# Side-chain changes in a minibinder against a bacterial nucleotidyltransferase

Target, a bacterial nucleotidyltransferase or one domain of it: MAKIEKDYEELLRLFNKHRVRYCIVGAFAVAFYAVPRYTKDIDIFVEPSEKNAHNILEALNEFGFETLKLSIEDFNRKGKIIQLGYEPVRIDIITSIEGCAFDKVWKNRKTGMYGEERVCFIGLDELIRNKQALKRKQDKADIDILLIAKRPRKK

Starting minibinder, 90 residues: MSRESEEEVRRILEKLVEVAREPGGVLSVESIPDELLPVLAERLLERLKKDGFIGVFPIRRRGRLKFFQVRVDPTDPENFIIVYPIEVEE

Predicted starting complex, target first:
Amino acid sequence: MAKIEKDYEELLRLFNKHRVRYCIVGAFAVAFYAVPRYTKDIDIFVEPSEKNAHNILEALNEFGFETLKLSIEDFNRKGKIIQLGYEPVRIDIITSIEGCAFDKVWKNRKTGMYGEERVCFIGLDELIRNKQALKRKQDKADIDILLIAKRPRKK
Amino acid sequence: MSRESEEEVRRILEKLVEVAREPGGVLSVESIPDELLPVLAERLLERLKKDGFIGVFPIRRRGRLKFFQVRVDPTDPENFIIVYPIEVEE
């Protein structure tokens, strides 16, 4: 079982409480669908809209983060990255990913668990499409694993 | 703020500034009163502005205190925000 970071669980709980539209993507989403790979980093893809930006800021403020330099403009447009922490334990909040628009990812999202919190993951097809667009060596390996996970179980 | 609190803030601040030079810094000190956290955050930011930092915020959870320092990535300063933690061990 992967280790549960309590701060990540709390941030995701606050995102849910404040009705933030988001999906977990990246290596943690790969682990959700396939044989787990060890990762402590969590990538959170958020809807780049005015309303969602407001909800994100409310969640971050309740988490205890002063928003001296964070504003609506940090979340309401594509191409933004907010990196919380430093390796090996890091959260990235991002407003775009390669290969998929948020509306499609949101429509096809899957529910899973992080600790005791029910959370949203990018759908399997959208995750594969995202990895195909990135074209890195690790992404190619992830595509192979995800294609295996997509096959119906035999027996 | 009392003279004693001001001296405590100054002492802790100098230690914070010392560890803030490296990503993932760790500070070992006796427990920091919560009422001092806002002024420590404000003064730490004043010391870090020359290095491109744009915010400092303290979070205490489960008895653990972290000061999160906020800066932009110089390669993409309009779009890429980085938050560095300082872990406080009490």

The site on the target comprised an exposed strand (I81 to L84), a hydrophobic patch (F63, F65, L68, L70) and acidic residues on helices (D7, E10, D74). The binder's fourth strand paired with the exposed strand through backbone hydrogen bonds.

All structures and outcomes below were predicted by a model, and none was checked in the laboratory. Each design was made from, and compared with, the best so far, called the incumbent.

## 1. V83->I

Binder V83, in the fourth strand, lay against target L84 and formed backbone hydrogen bonds with target Q83 and G85. The calculation favored isoleucine, which was carried forward. I83 kept those contacts and also reached target L68 and L70, so its extra carbon probably filled hydrophobic space.

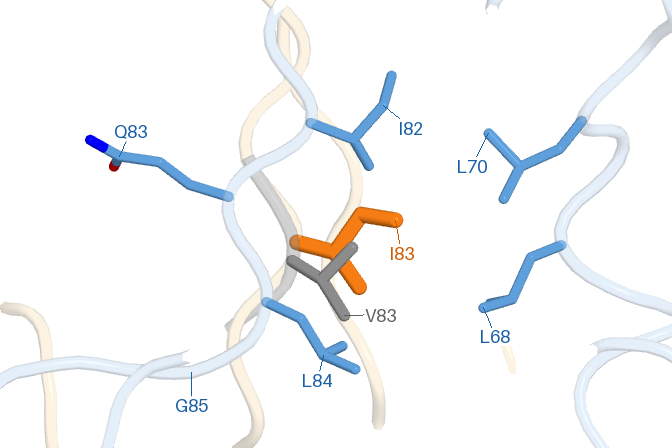
V83->I beside target L68, L70 and L84, with the old side chain gray, the new one orange and target residues blue. Here and below, any dashes link polar atoms that lie close in one sampled model; some don't hold up in repeat predictions, and the text doesn't count them.

## 2. I81->K

Binder I81 paired its backbone with target I81 and Q83 and touched target D74 and I82. Lysine was strongly disfavored, and the incumbent stayed. No reliable binding arrangement emerged; a charge may have been costly to bury amid the paired strands, even near an aspartate.

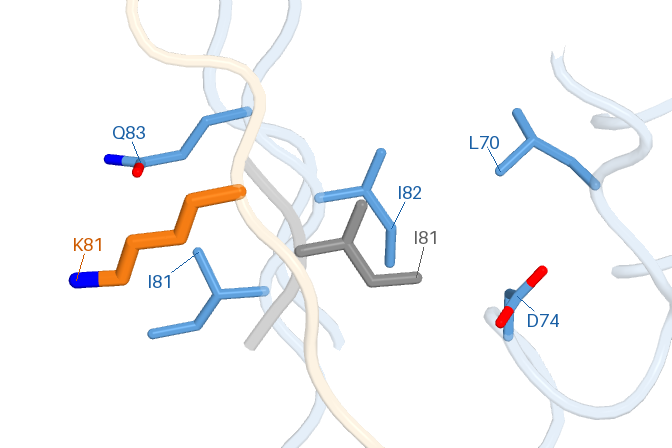
I81->K with target L70, D74 and I81 to Q83.

## 3. G24->W and R61->Y

Binder loop residue G24 grazed target Y86. R61, in the binder's second strand, formed salt bridges with target D7 and E10, lay against target F63 and hydrogen-bonded to its backbone. The pair was expected to hurt and was dropped. The complex could not be modelled with confidence, leaving lost charge pairing and added bulk as possible causes.

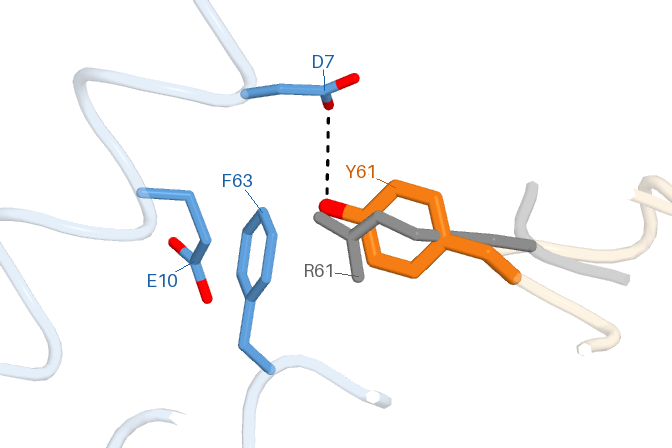
R61->Y with target D7, E10 and F63.

## 4. R61->K

Lysine replaced binder R61, the partner of target D7, E10 and F63. The calculation showed no clear preference, so arginine remained. K61 lost the bridge to target D7 but kept the other contacts, suggesting that either long, positive side chain suited this acidic spot.

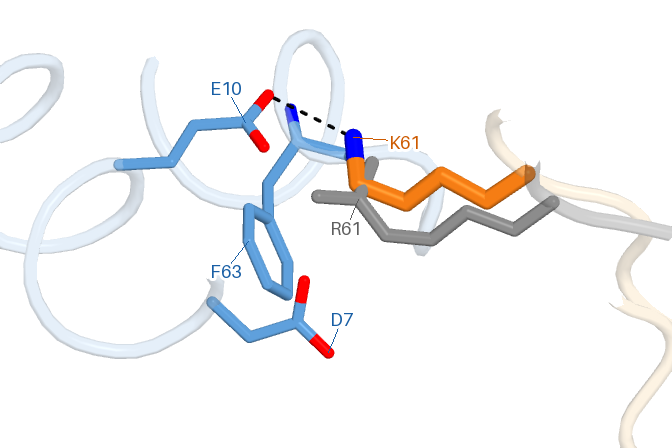
R61->K with target D7, E10 and F63.

## 5. F68->Y and V72->R

In the binder's third strand, F68 rested on target F65, while V72 had no consistent partner. Together the changes were expected to help, and this design became the incumbent. Y68 touched target F65 and L84, and R72 formed a salt bridge with target D74. Binder I83 also reached target F65, although binder F80 and I82 lost their packing against target Q83. Broader packing, the charge pair or both could have supplied the gain.

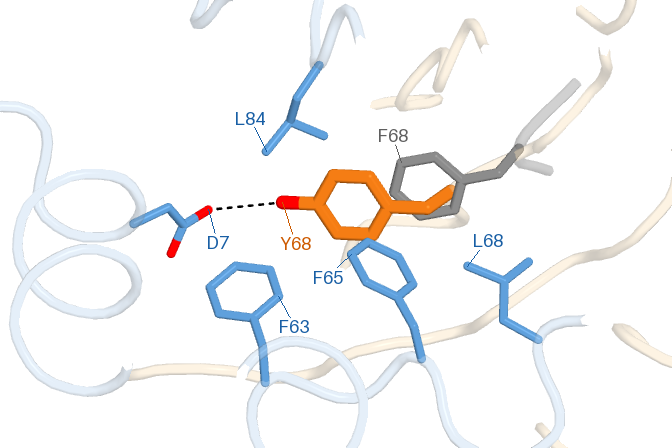
F68->Y with target F63, F65, L68 and L84.

## 6. I59->V

Binder I59, in the second strand, covered target F63, G64 and F65. Valine was disfavored and was not kept. It no longer reached target F63, and binder R61 and I83 lost contact with target D7 and F65, respectively. These losses together may have mattered in this particular sequence.

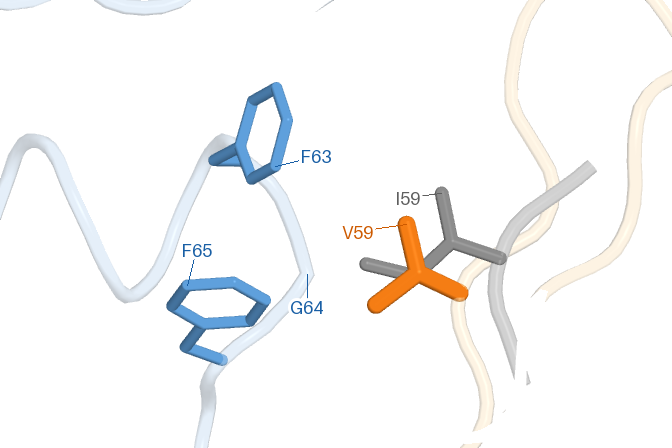
I59->V with target F63, G64 and F65.

## 7. F57->A and F80->T

Binder F57, in the second strand, lay across target F65, T67 and L68; binder F80, in the fourth, touched target I81. The calculation favored the pair, and both were retained. A57 still touched target F65 and L68, and T80 kept its predecessor's contact. Binder V56 gained a backbone hydrogen bond to target T67, while binder N79 lost contact with target K80. Smaller side chains may have let the sheet settle closer, though neither change was tried alone.

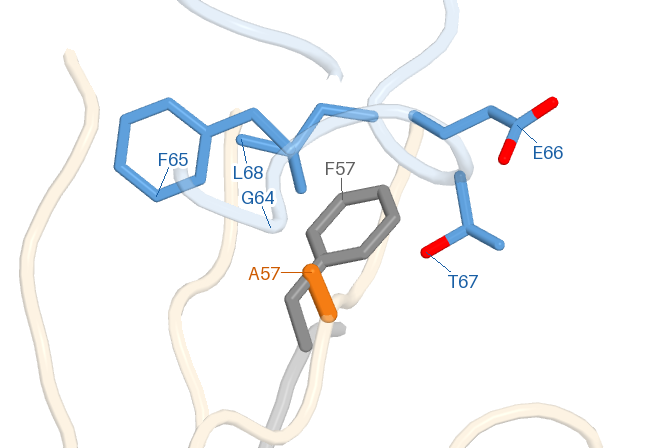
F57->A with target F65, T67 and L68.

## 8. E78->N and I83->W

The backbone of binder loop residue E78 hydrogen-bonded to target K80, and binder I83 sat among target F65, L68, I82 and L84. This design was expected to hurt greatly and was set aside. Both new residues made only glancing contacts, and the strand pairing at binder position 83 vanished. Tryptophan was probably too large for the pocket, although the loop change may have contributed.

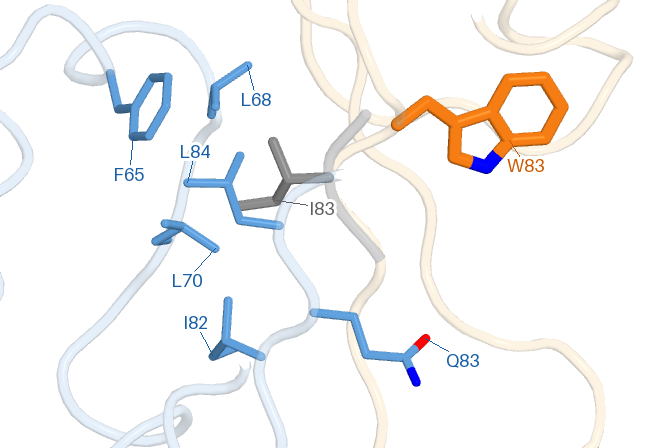
I83->W with target F65, L68, I82 and L84.

## 9. Y68->T and R72->V

Binder Y68 touched target F65 and L84, and binder R72 paired with target D74. The calculation strongly disfavored the replacements, leaving the incumbent in place. T68 merely brushed target L68, V72 made no lasting contact, and binder A57, I59 and I83 each lost some packing. Removing the ring plausibly loosened the hydrophobic cluster, but its cost could not be separated from that of the lost salt bridge.

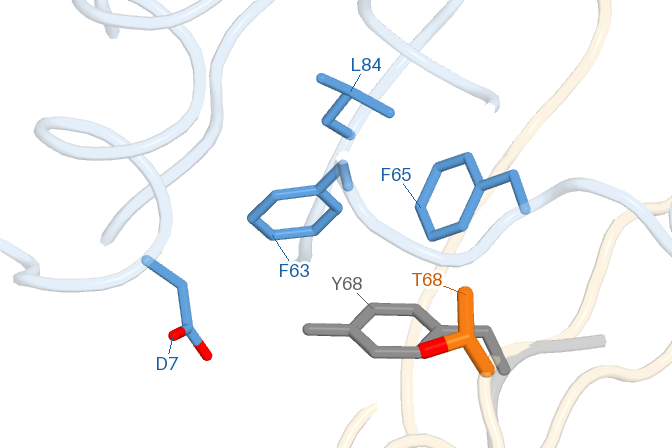
Y68->T with target F63, F65 and L84.

## 10. R61->K and R62->H

Binder R61 and its loop neighbor R62 both formed salt bridges with target D7 and touched target F63 and K6, respectively. The changes were expected to make little difference and were not adopted. Both new residues switched from target D7 to E10, K61 through a salt bridge and H62 through a hydrogen bond. One acidic partner apparently substituted for the other.

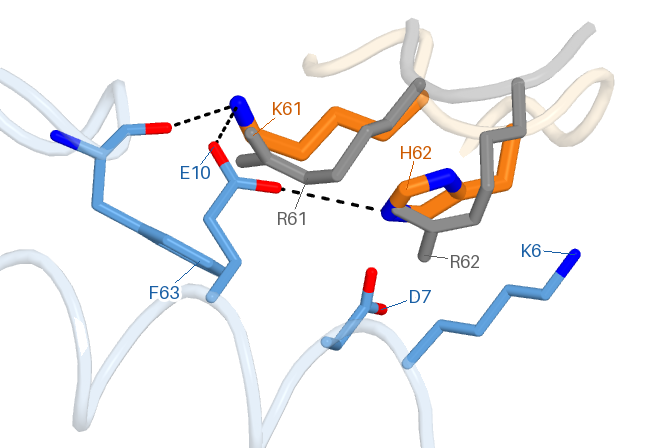
R61->K and R62->H with target K6, D7, E10 and F63.

## 11. V70->A and E78->K

Binder V70, in the third strand, touched target L68, and binder E78 bonded through its backbone to target K80. This combination was favored and became the incumbent. Both contacts persisted, so they did not explain the gain.

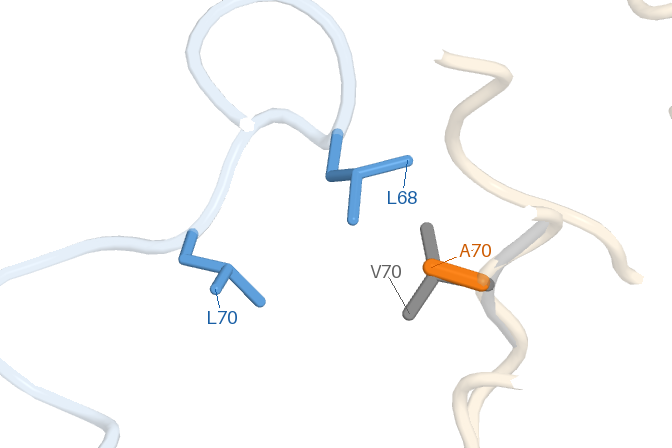
V70->A with target L68 and L70.

## 12. I59->V and I82->K

Binder I59 spanned target F63 to G64 and F65, while binder I82, in the fourth strand, skimmed target Q83. The result was about level with the incumbent, which stayed. V59 lost target F63 and K82 settled against target Q83; the effects may have been small or offsetting.

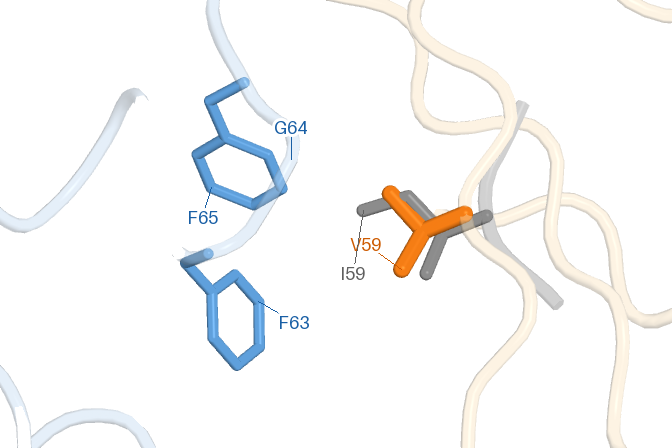
I59->V beside target F63, G64 and F65.

## 13. I59->V

Binder I59, lying over target F63, G64 and F65, was shortened on its own. Unlike in design 6, valine was neither favored nor disfavored, and isoleucine remained. V59 touched only target G64. The value of the longer side chain seemingly depended on the surrounding binder sequence, which had since changed.

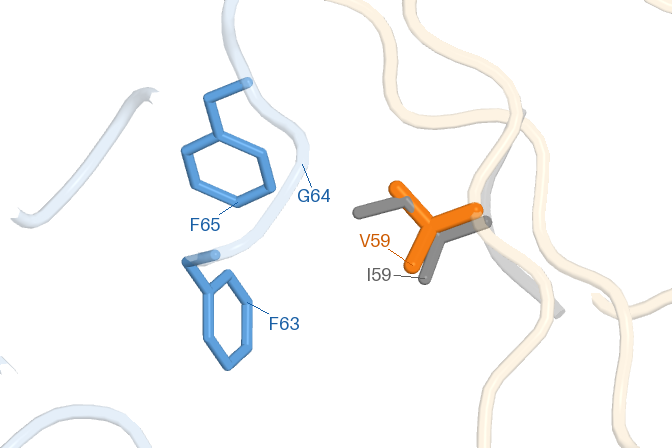
I59->V near target F63, G64 and F65.

## 14. I59->V and I82->P

Valine again replaced binder I59 over target F63 to F65, and proline replaced binder I82 at the fringe of target Q83. No appreciable effect was expected, and neither was kept. V59 lost target F63, while P82 stayed peripheral. Proline was perhaps tolerated because its neighbors, binder I81 and I83, supplied the backbone bonds to the target.

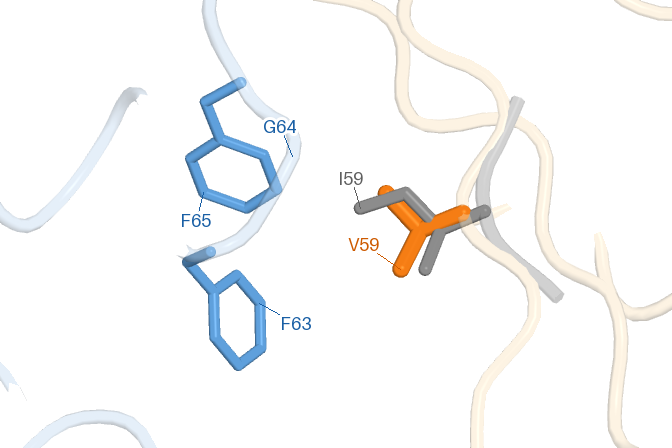
I59->V alongside target F63, G64 and F65.

## 15. P58->A and R72->A

Binder P58, in the second strand, grazed target T67, and binder R72 formed the salt bridge with target D74. The calculation was essentially indifferent, and the incumbent stood. Neither alanine held a stable contact, while binder Y68 gained target L68 and binder T80 gained target Q83. The bridge appeared dispensable here, which suggested, without proving it, that losing Y68 was the larger cost in design 9.

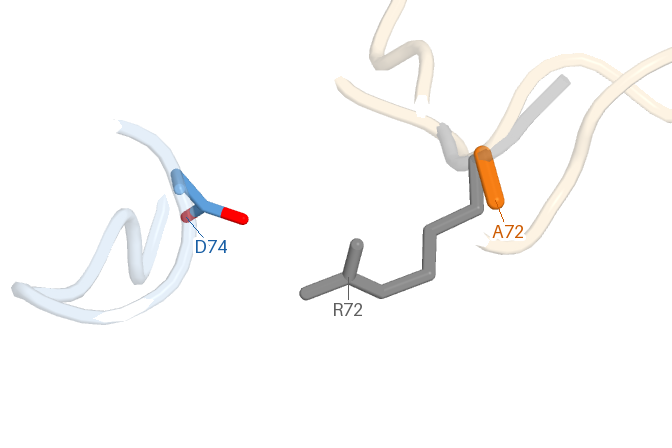
R72->A with target D74.

## Final design and what the target favored

Design 11 was the best overall and was strongly favored over the start, with a confidently predicted interface. It carried F57->A, F68->Y, V70->A, V72->R, E78->K, F80->T and V83->I.

Final sequence: MSRESEEEVRRILEKLVEVAREPGGVLSVESIPDELLPVLAERLLERLKKDGFIGVAPIRRRGRLKFYQARRDPTDPKNTIIIYPIEVEE

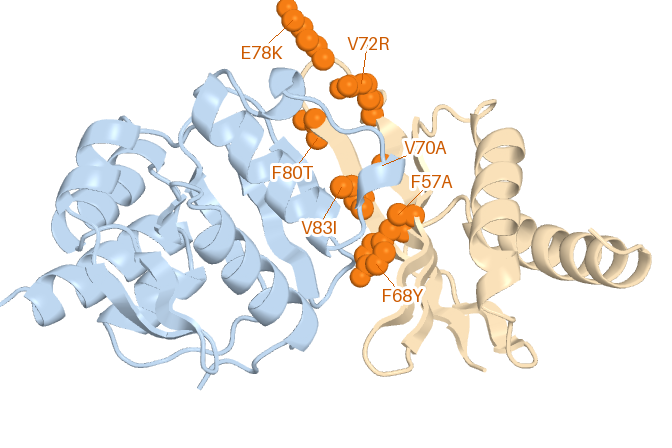
The final complex, with the target pale blue, the binder pale orange and side chains differing from the start as orange spheres.

The predictions favored a binder strand paired with target I81 to G85, with isoleucine at binder positions 81 and 83 and probably an aromatic ring at 68 against the hydrophobic patch. Smaller residues at binder positions 57, 70 and 80 were favored, though only within paired changes. Facing target D7 and E10, arginine or lysine suited binder position 61. Binder position 82 was permissive, the salt bridge from 72 seemed optional, and isoleucine was the safer choice at 59. The calculation argued against lysine at binder position 81 and, on the evidence of paired changes, against tryptophan at 83, threonine at 68, and tyrosine at 61 together with tryptophan at 24.